# Nanobody recognition of a methylated-DNA–[protein]-cysteine S-methyltransferase

The target is methylated-DNA–[protein]-cysteine S-methyltransferase from Alcaligenaceae.

Target sequence: MAIFLRTRDELAEYFDGTRQMFSVPLLLEGSAFQKKVWRALLDIPYGEYVSYGDIAVAVGMQRKHARPVGTAVGQNPITIIVPCHRVLAGSGRLNGYTGGLDRKLALLQREGFDLH

Starting nanobody, numbered sequentially along the chain: QVQLVESGGGSVQAGGSLRLSCAASGRTISTHNMAWFRQAPGKERENVAVIRWIAGRTYYAESVKGRFTISRDNAKNTVYLQMNSLKPEDTAVYYCAAEDTPTGGEFTPESIAYWGQGTQVTVSS

Modelled complex:
Amino acid sequence: MAIFLRTRDELAEYFDGTRQMFSVPLLLEGSAFQKKVWRALLDIPYGEYVSYGDIAVAVGMQRKHARPVGTAVGQNPITIIVPCHRVLAGSGRLNGYTGGLDRKLALLQREGFDLH
Amino acid sequence: QVQLVESGGGSVQAGGSLRLSCAASGRTISTHNMAWFRQAPGKERENVAVIRWIAGRTYYAESVKGRFTISRDNAKNTVYLQMNSLKPEDTAVYYCAAEDTPTGGEFTPESIAYWGQGTQVTVSS
């Protein structure tokens, strides 16, 4: 119960613009590769973004092997808190997002990202 | 566990340069955010530079921006701090630091999991 209420409160603060980092504990279940990718996502600061290739390099792969990374990013079990919306293509394209590209763009714009 | 050993400290006249090295063992630094902190006598330990695991992005304290450069060599499991245009105010013990769990947040002494023993840098006028 307490963790659920804390999570709702932190999300409300995020959407109000008063929270940039989440403090709730996370239990991320998945393959070793998935967890490595999701932990890399957690390191992307509010208001910043990286490419799928950057994540590939971070998890020990070549930059060109970004497709398995993109799959793992899309399998993120806790969107917003694990910030998969902060990953773009090398071209700056949004590419994909669970819940739709409109939501991805909205989250990025909330964080001060200018996609004009 | 990560063990960190700094080297390259010493005495230099103002305007001079030094390059600090931090050799890591135990785990590879390629999956850790790495930082340099410094502590002058009677002052709190302060973050000087950060190199993040993701994309190798670097961040600097305003007091050293443009003069110091953090870098890493993952093959040698080593982090560097190139310090140029040194000032007497840069005199401190410099510590290599590693974060255990990336948070995307600020680097404070309380957020650091692993510290080196420190290396003295003294800048004389």

All structures and binding effects here are model predictions, and experiments might show something different.

## Arginine 57 to tyrosine and aspartate 100 to tyrosine

Predicted affinity decreases relative to the starting nanobody, which remains the parent, the design that each new variant is built on and compared with. Arg57 in CDR2 forms a salt bridge with target Glu48 and a hydrogen bond to the backbone of target Tyr49, while Asp100 in CDR3 only grazes target Arg39. The variant has no reliable modelled pose. Losing the salt bridge is a plausible cause, though either mutation could contribute.

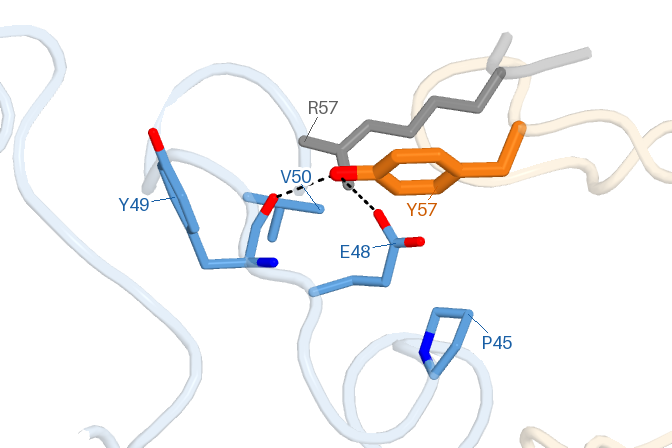
Arginine 57 to tyrosine near target Glu48 and Tyr49, with the old side chain gray, the new one orange and target residues blue. Here and below, any dashes link polar atoms that lie close in one sampled model; the description keeps to bonds found in a majority of the models.

## Asparagine 33 to aspartate

This CDR1 variant is predicted to bind more weakly and is set aside. The parent's Asn33 hydrogen-bonds to target Asp43. The new contacts are uncertain, but aspartate lacks the amide donor and would put one negative charge beside another.

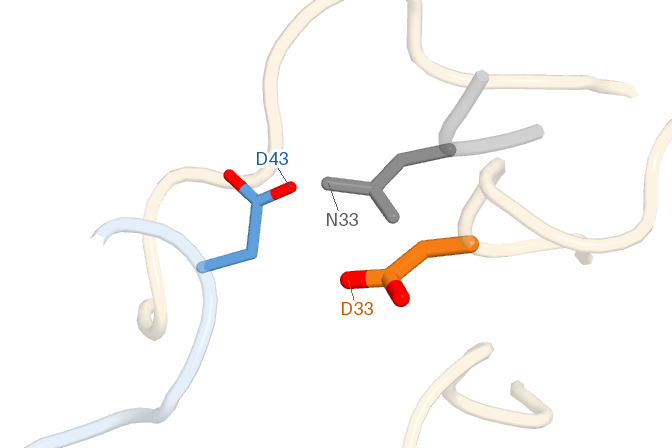
Asparagine 33 to aspartate beside target Asp43.

## Proline 102 to arginine

The predicted effect is negative, and the parent stands. Its Pro102, in CDR3, rests against target Asp43. Arginine might seem a natural partner for that acid, yet the variant cannot be placed with confidence. The compact ring may matter more, perhaps by holding the loop in shape.

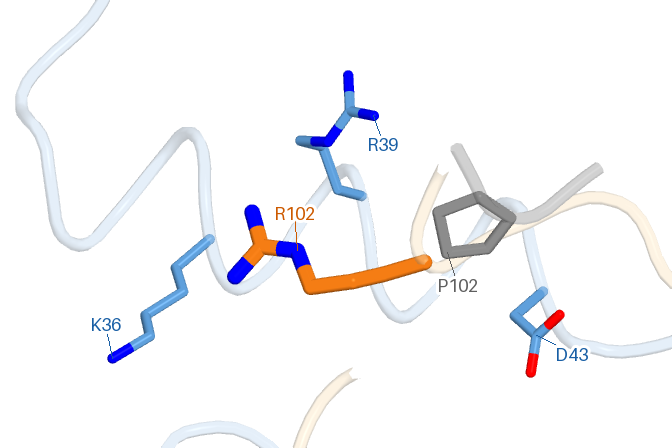
Proline 102 to arginine, overlaid on the parent's pose, with target Lys36, Arg39 and Asp43.

## Arginine 52 to tryptophan and arginine 57 to lysine

Predicted affinity decreases, so neither CDR2 mutation is kept. The parent's Arg52 forms a salt bridge with target Asp43 and lies against target Pro45. No dependable pose emerges, but tryptophan cannot replace that charge, and lysine, though positive, offers target Glu48 and Tyr49 fewer hydrogen-bonding options than arginine.

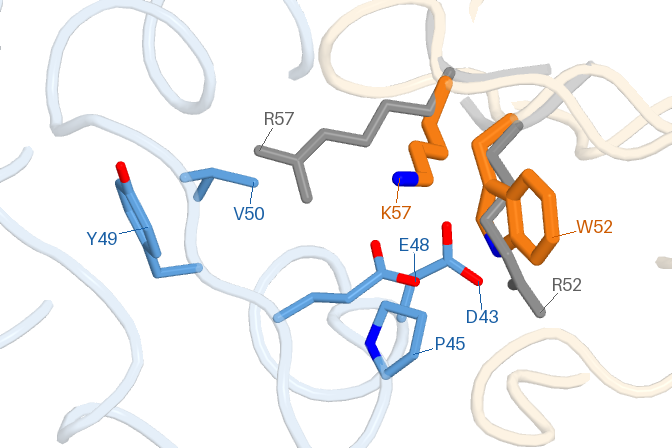
Arginine 52 to tryptophan and arginine 57 to lysine, overlaid on the parent's pose, with target Asp43 and Glu48.

## Arginine 52 to asparagine and arginine 57 to valine

The variant is predicted to bind more weakly, and both arginines stay. Its geometry is unresolved, but short, neutral side chains cannot form the parent's salt bridges to target Asp43 and Glu48, which probably explains the loss.

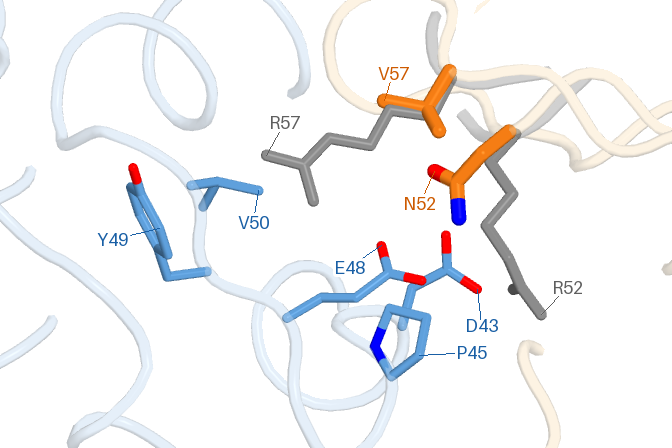
Arginine 52 to asparagine and arginine 57 to valine, overlaid on the parent's pose, with target Asp43 and Glu48.

## Alanine 55 to proline

This mutation has a negative predicted effect and is dropped. Ala55 in CDR2 sits against target Asp54, whereas the proline variant has no clear placement. Proline removes a backbone NH and restricts rotation, so it may distort a loop that supplies much of the interface.

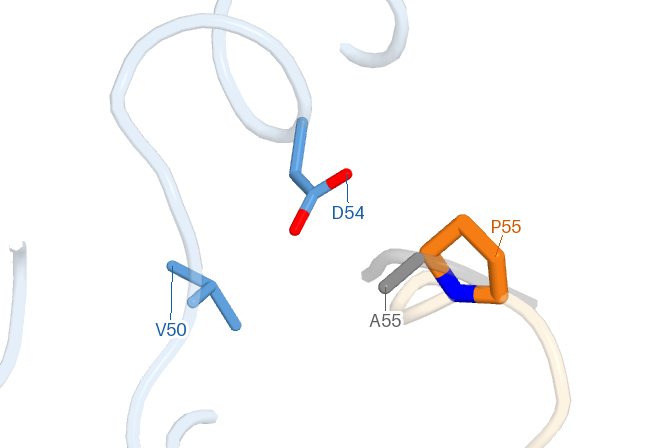
Alanine 55 to proline near target Val50 and Asp54.

## Threonine 31 to alanine and tryptophan 53 to phenylalanine

Predicted affinity increases greatly, and this variant becomes the parent. In CDR1, Thr31 only brushes target Ala58, whereas Ala31 makes a backbone hydrogen bond to target Arg39. In CDR2, Trp53 lies against target Arg39, Ala40 and Ala58 and hydrogen-bonds to the Ala58 backbone. Phe53 gives up that bond and covers target Ala40, Asp43 and Ala58.

Binder Ile54 also gains contact with target Ile55, and binder Pro102 with target Leu42. The smaller side chains may let the loops settle closer, although neither mutation can be credited alone.

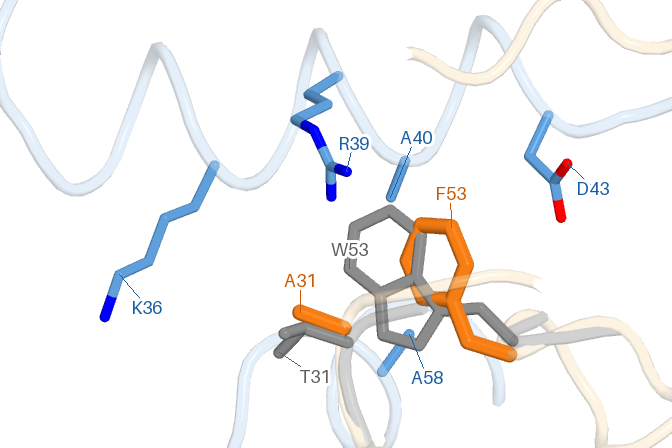
Threonine 31 to alanine and tryptophan 53 to phenylalanine, with target Arg39, Ala40, Asp43 and Ala58.

## Phenylalanine 53 to glutamine and glycine 104 to leucine

The predicted effect is strongly negative, leaving the parent unchanged. No trustworthy pose is available. Glutamine probably packs less well than the ring on the target's alanines, while leucine in CDR3 may disturb the hydrogen bond between the backbones of binder Gly104 and target Leu42.

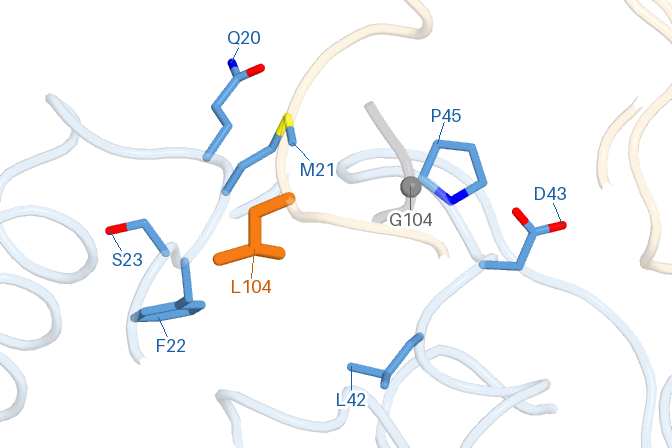
Glycine 104 to leucine, overlaid on the parent's pose, with target Met21, Leu42 and Asp43.

## Alanine 31 to arginine and aspartate 100 to glutamate

This variant is predicted to bind more weakly and is discarded. In the parent, both positions make backbone hydrogen bonds to target Arg39. Arg31 instead approaches target Lys36, suggesting charge repulsion, and Glu100 finds no lasting contact. Binder Pro102 also loses its packing against target Leu42.

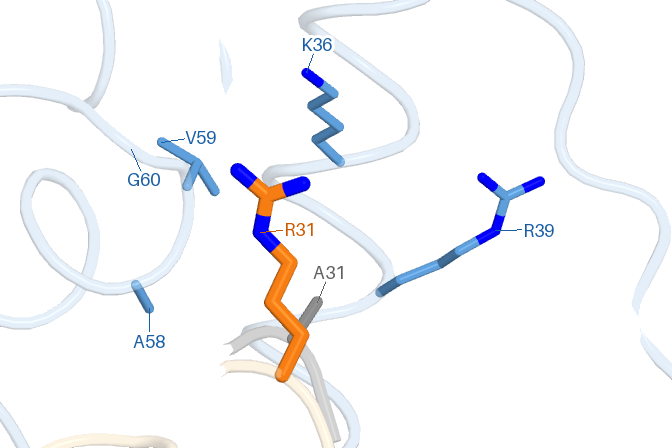
Alanine 31 to arginine near target Lys36 and Arg39.

## Phenylalanine 53 to arginine and threonine 103 to valine

Predicted affinity decreases sharply, and the parent is retained. The new contacts cannot be assigned. Since Thr103 in CDR3 only skims target Met21 and Leu42, the likelier cause is exchanging the binder's well-packed Phe53 for a charged group that is costly to bury.

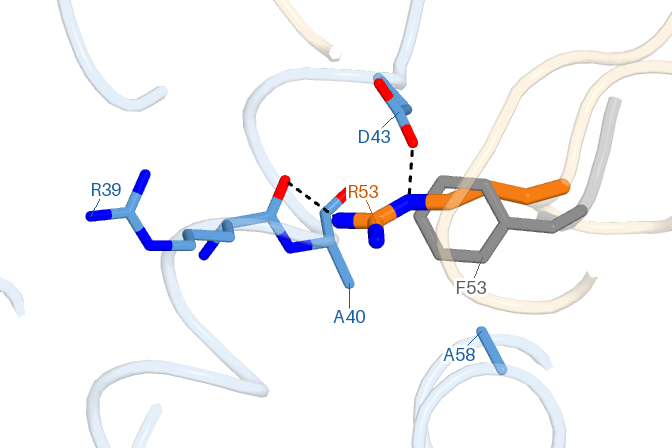
Phenylalanine 53 to arginine, with target Arg39, Ala40, Asp43 and Ala58.

## Asparagine 33 to serine and glutamate 106 to proline

The variant is predicted to bind more tightly and becomes the parent. Ser33 preserves the hydrogen bond to target Asp43 with a shorter side chain. In CDR3, Glu106 has no stable partner, but Pro106 meets target Met21. Binder Phe53 also gains a backbone hydrogen bond to target Asp43. Added nonpolar contact and a closer fit around the acid may both help.

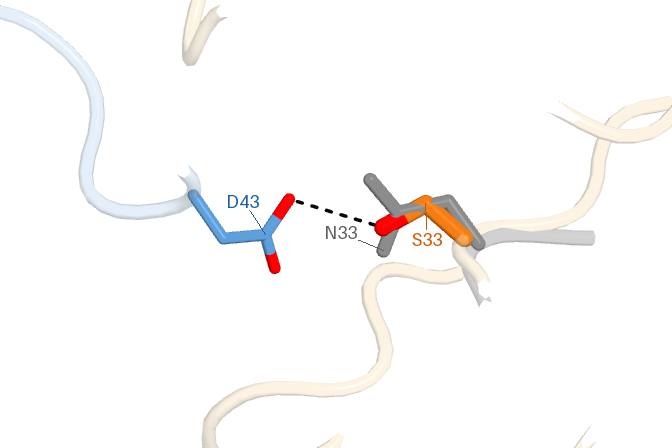
Asparagine 33 to serine beside target Asp43.

## Isoleucine 54 to tryptophan

The predicted effect is strongly negative, so isoleucine stays. In CDR2, Ile54 nestles among target Ala40, Asp43, Val50, Ile55 and Ala58, and its backbone hydrogen-bonds to that same aspartate. The variant lacks a convincing pose, suggesting that the indole is too large for this space.

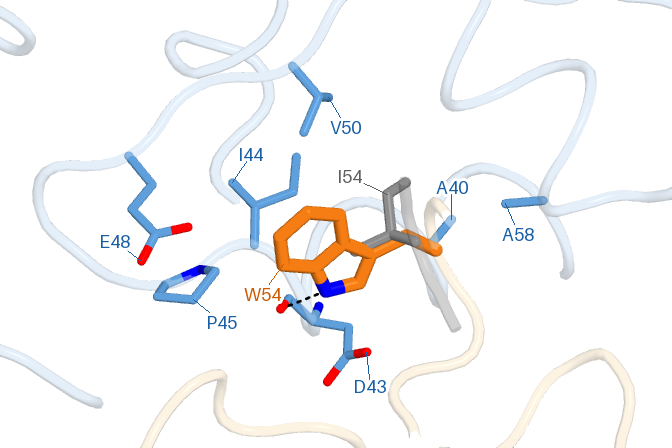
Isoleucine 54 to tryptophan among target Ala40, Asp43, Val50 and Ala58.

## Alanine 31 to aspartate and glycine 105 to methionine

Predicted affinity decreases, and neither mutation carries forward. Asp31 keeps the backbone hydrogen bond to target Arg39 and adds a salt bridge. In CDR3, Met105 lies against target Met21, which glycine scarcely reaches. Binder Ile54 does lose contact with target Ala40, but given the gains, the contacts do not readily explain the result.

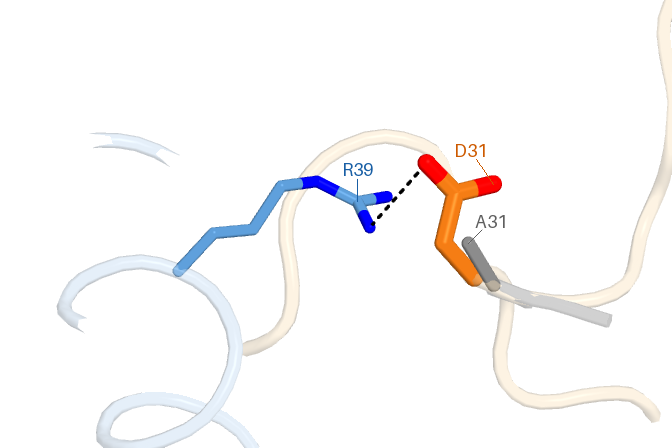
Alanine 31 to aspartate beside target Arg39.

## Isoleucine 54 to arginine and arginine 57 to tyrosine

This variant is predicted to bind far more weakly, and the parent stands. Its placement is uncertain, but two penalties are plausible: Arg54 brings a long, charged side chain to a largely nonpolar site, and Tyr57 forfeits the salt bridge to target Glu48.

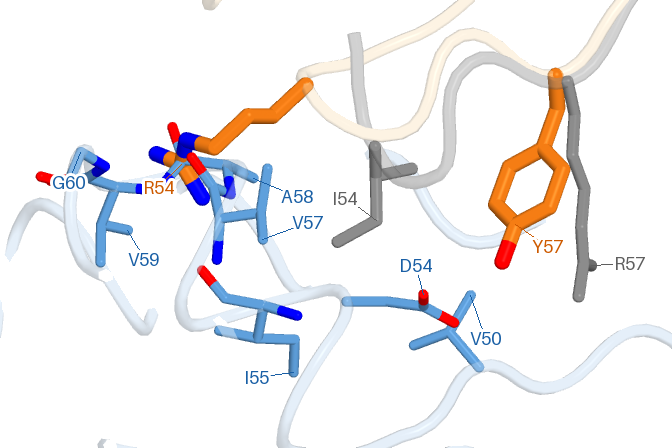
Isoleucine 54 to arginine and arginine 57 to tyrosine, overlaid on the parent's pose, with target Val50, Ile55 and Ala58.

## Glutamate 99 to lysine and proline 102 to tryptophan

Predicted affinity decreases steeply, and both CDR3 mutations are dropped. The parent's Glu99 lies near target Asp43, so reversing its charge looks attractive, but no reliable pose results. Tryptophan may disrupt the fit of binder Pro102 against target Arg39, Leu42 and Asp43. The effect of lysine alone is unknown.

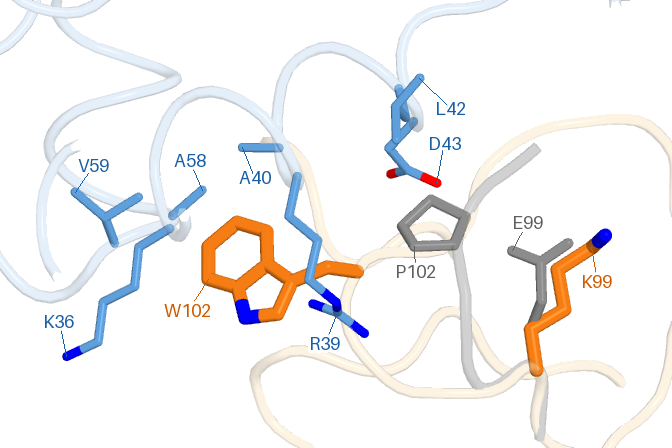
Glutamate 99 to lysine and proline 102 to tryptophan, overlaid on the parent's pose, with target Arg39, Leu42 and Asp43.

## Isoleucine 54 to valine

The predicted effect is positive, and the mutation is kept. Valine no longer reaches target Ile55, but retains the packing against target Ala40, Asp43, Val50 and Ala58 and the backbone hydrogen bond to Asp43. No new contact explains the gain; the smaller branched side chain may simply fit with less strain.

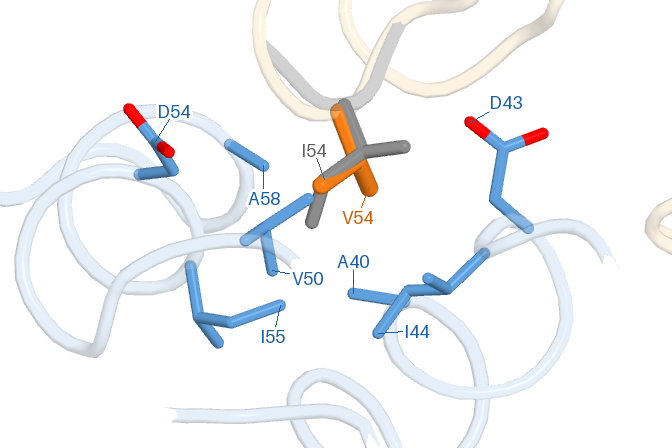
Isoleucine 54 to valine among target Ala40, Asp43, Val50, Ile55 and Ala58.

## What the target wants from a binder

The valine variant is the best design overall and is predicted to bind far more tightly than the starting nanobody. It carries Ala31, Ser33, Phe53, Val54 and Pro106.

Final sequence: QVQLVESGGGSVQAGGSLRLSCAASGRTISAHSMAWFRQAPGKERENVAVIRFVAGRTYYAESVKGRFTISRDNAKNTVYLQMNSLKPEDTAVYYCAAEDTPTGGPFTPESIAYWGQGTQVTVSS

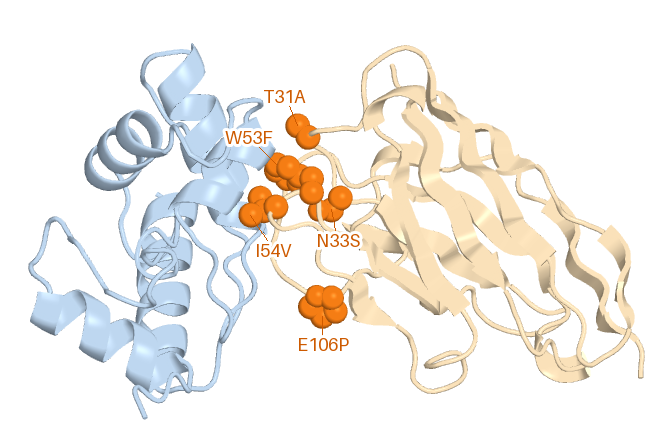
The final complex, with the target pale blue, the binder pale orange and side chains that differ from the start as orange spheres.

The predictions favor a binder that surrounds target Asp43 with hydrogen-bond donors: Arg52, a small neutral Ser33, and the backbones of residues 53 and 54. Binder Arg57 and Tyr59 engage a second acid, target Glu48. Against the target's helices, the favored binder residues are nonpolar and moderate in size, with phenylalanine at 53, valine at 54 and alanine at 55.

Around this core, the backbones of binder Ala31 and Asp100 hold target Arg39, binder Pro102 and Gly104 meet target Leu42, and binder Pro106 covers target Met21.

The predictions disfavor replacing the CDR2 arginines, an acid at binder position 33, proline at 55 and bulk at 54. They also weigh against charge at 31, polar side chains at 53 and large ones at 102 or 104, although much of this evidence comes from paired mutations. A close fit appears to count for more than added contacts.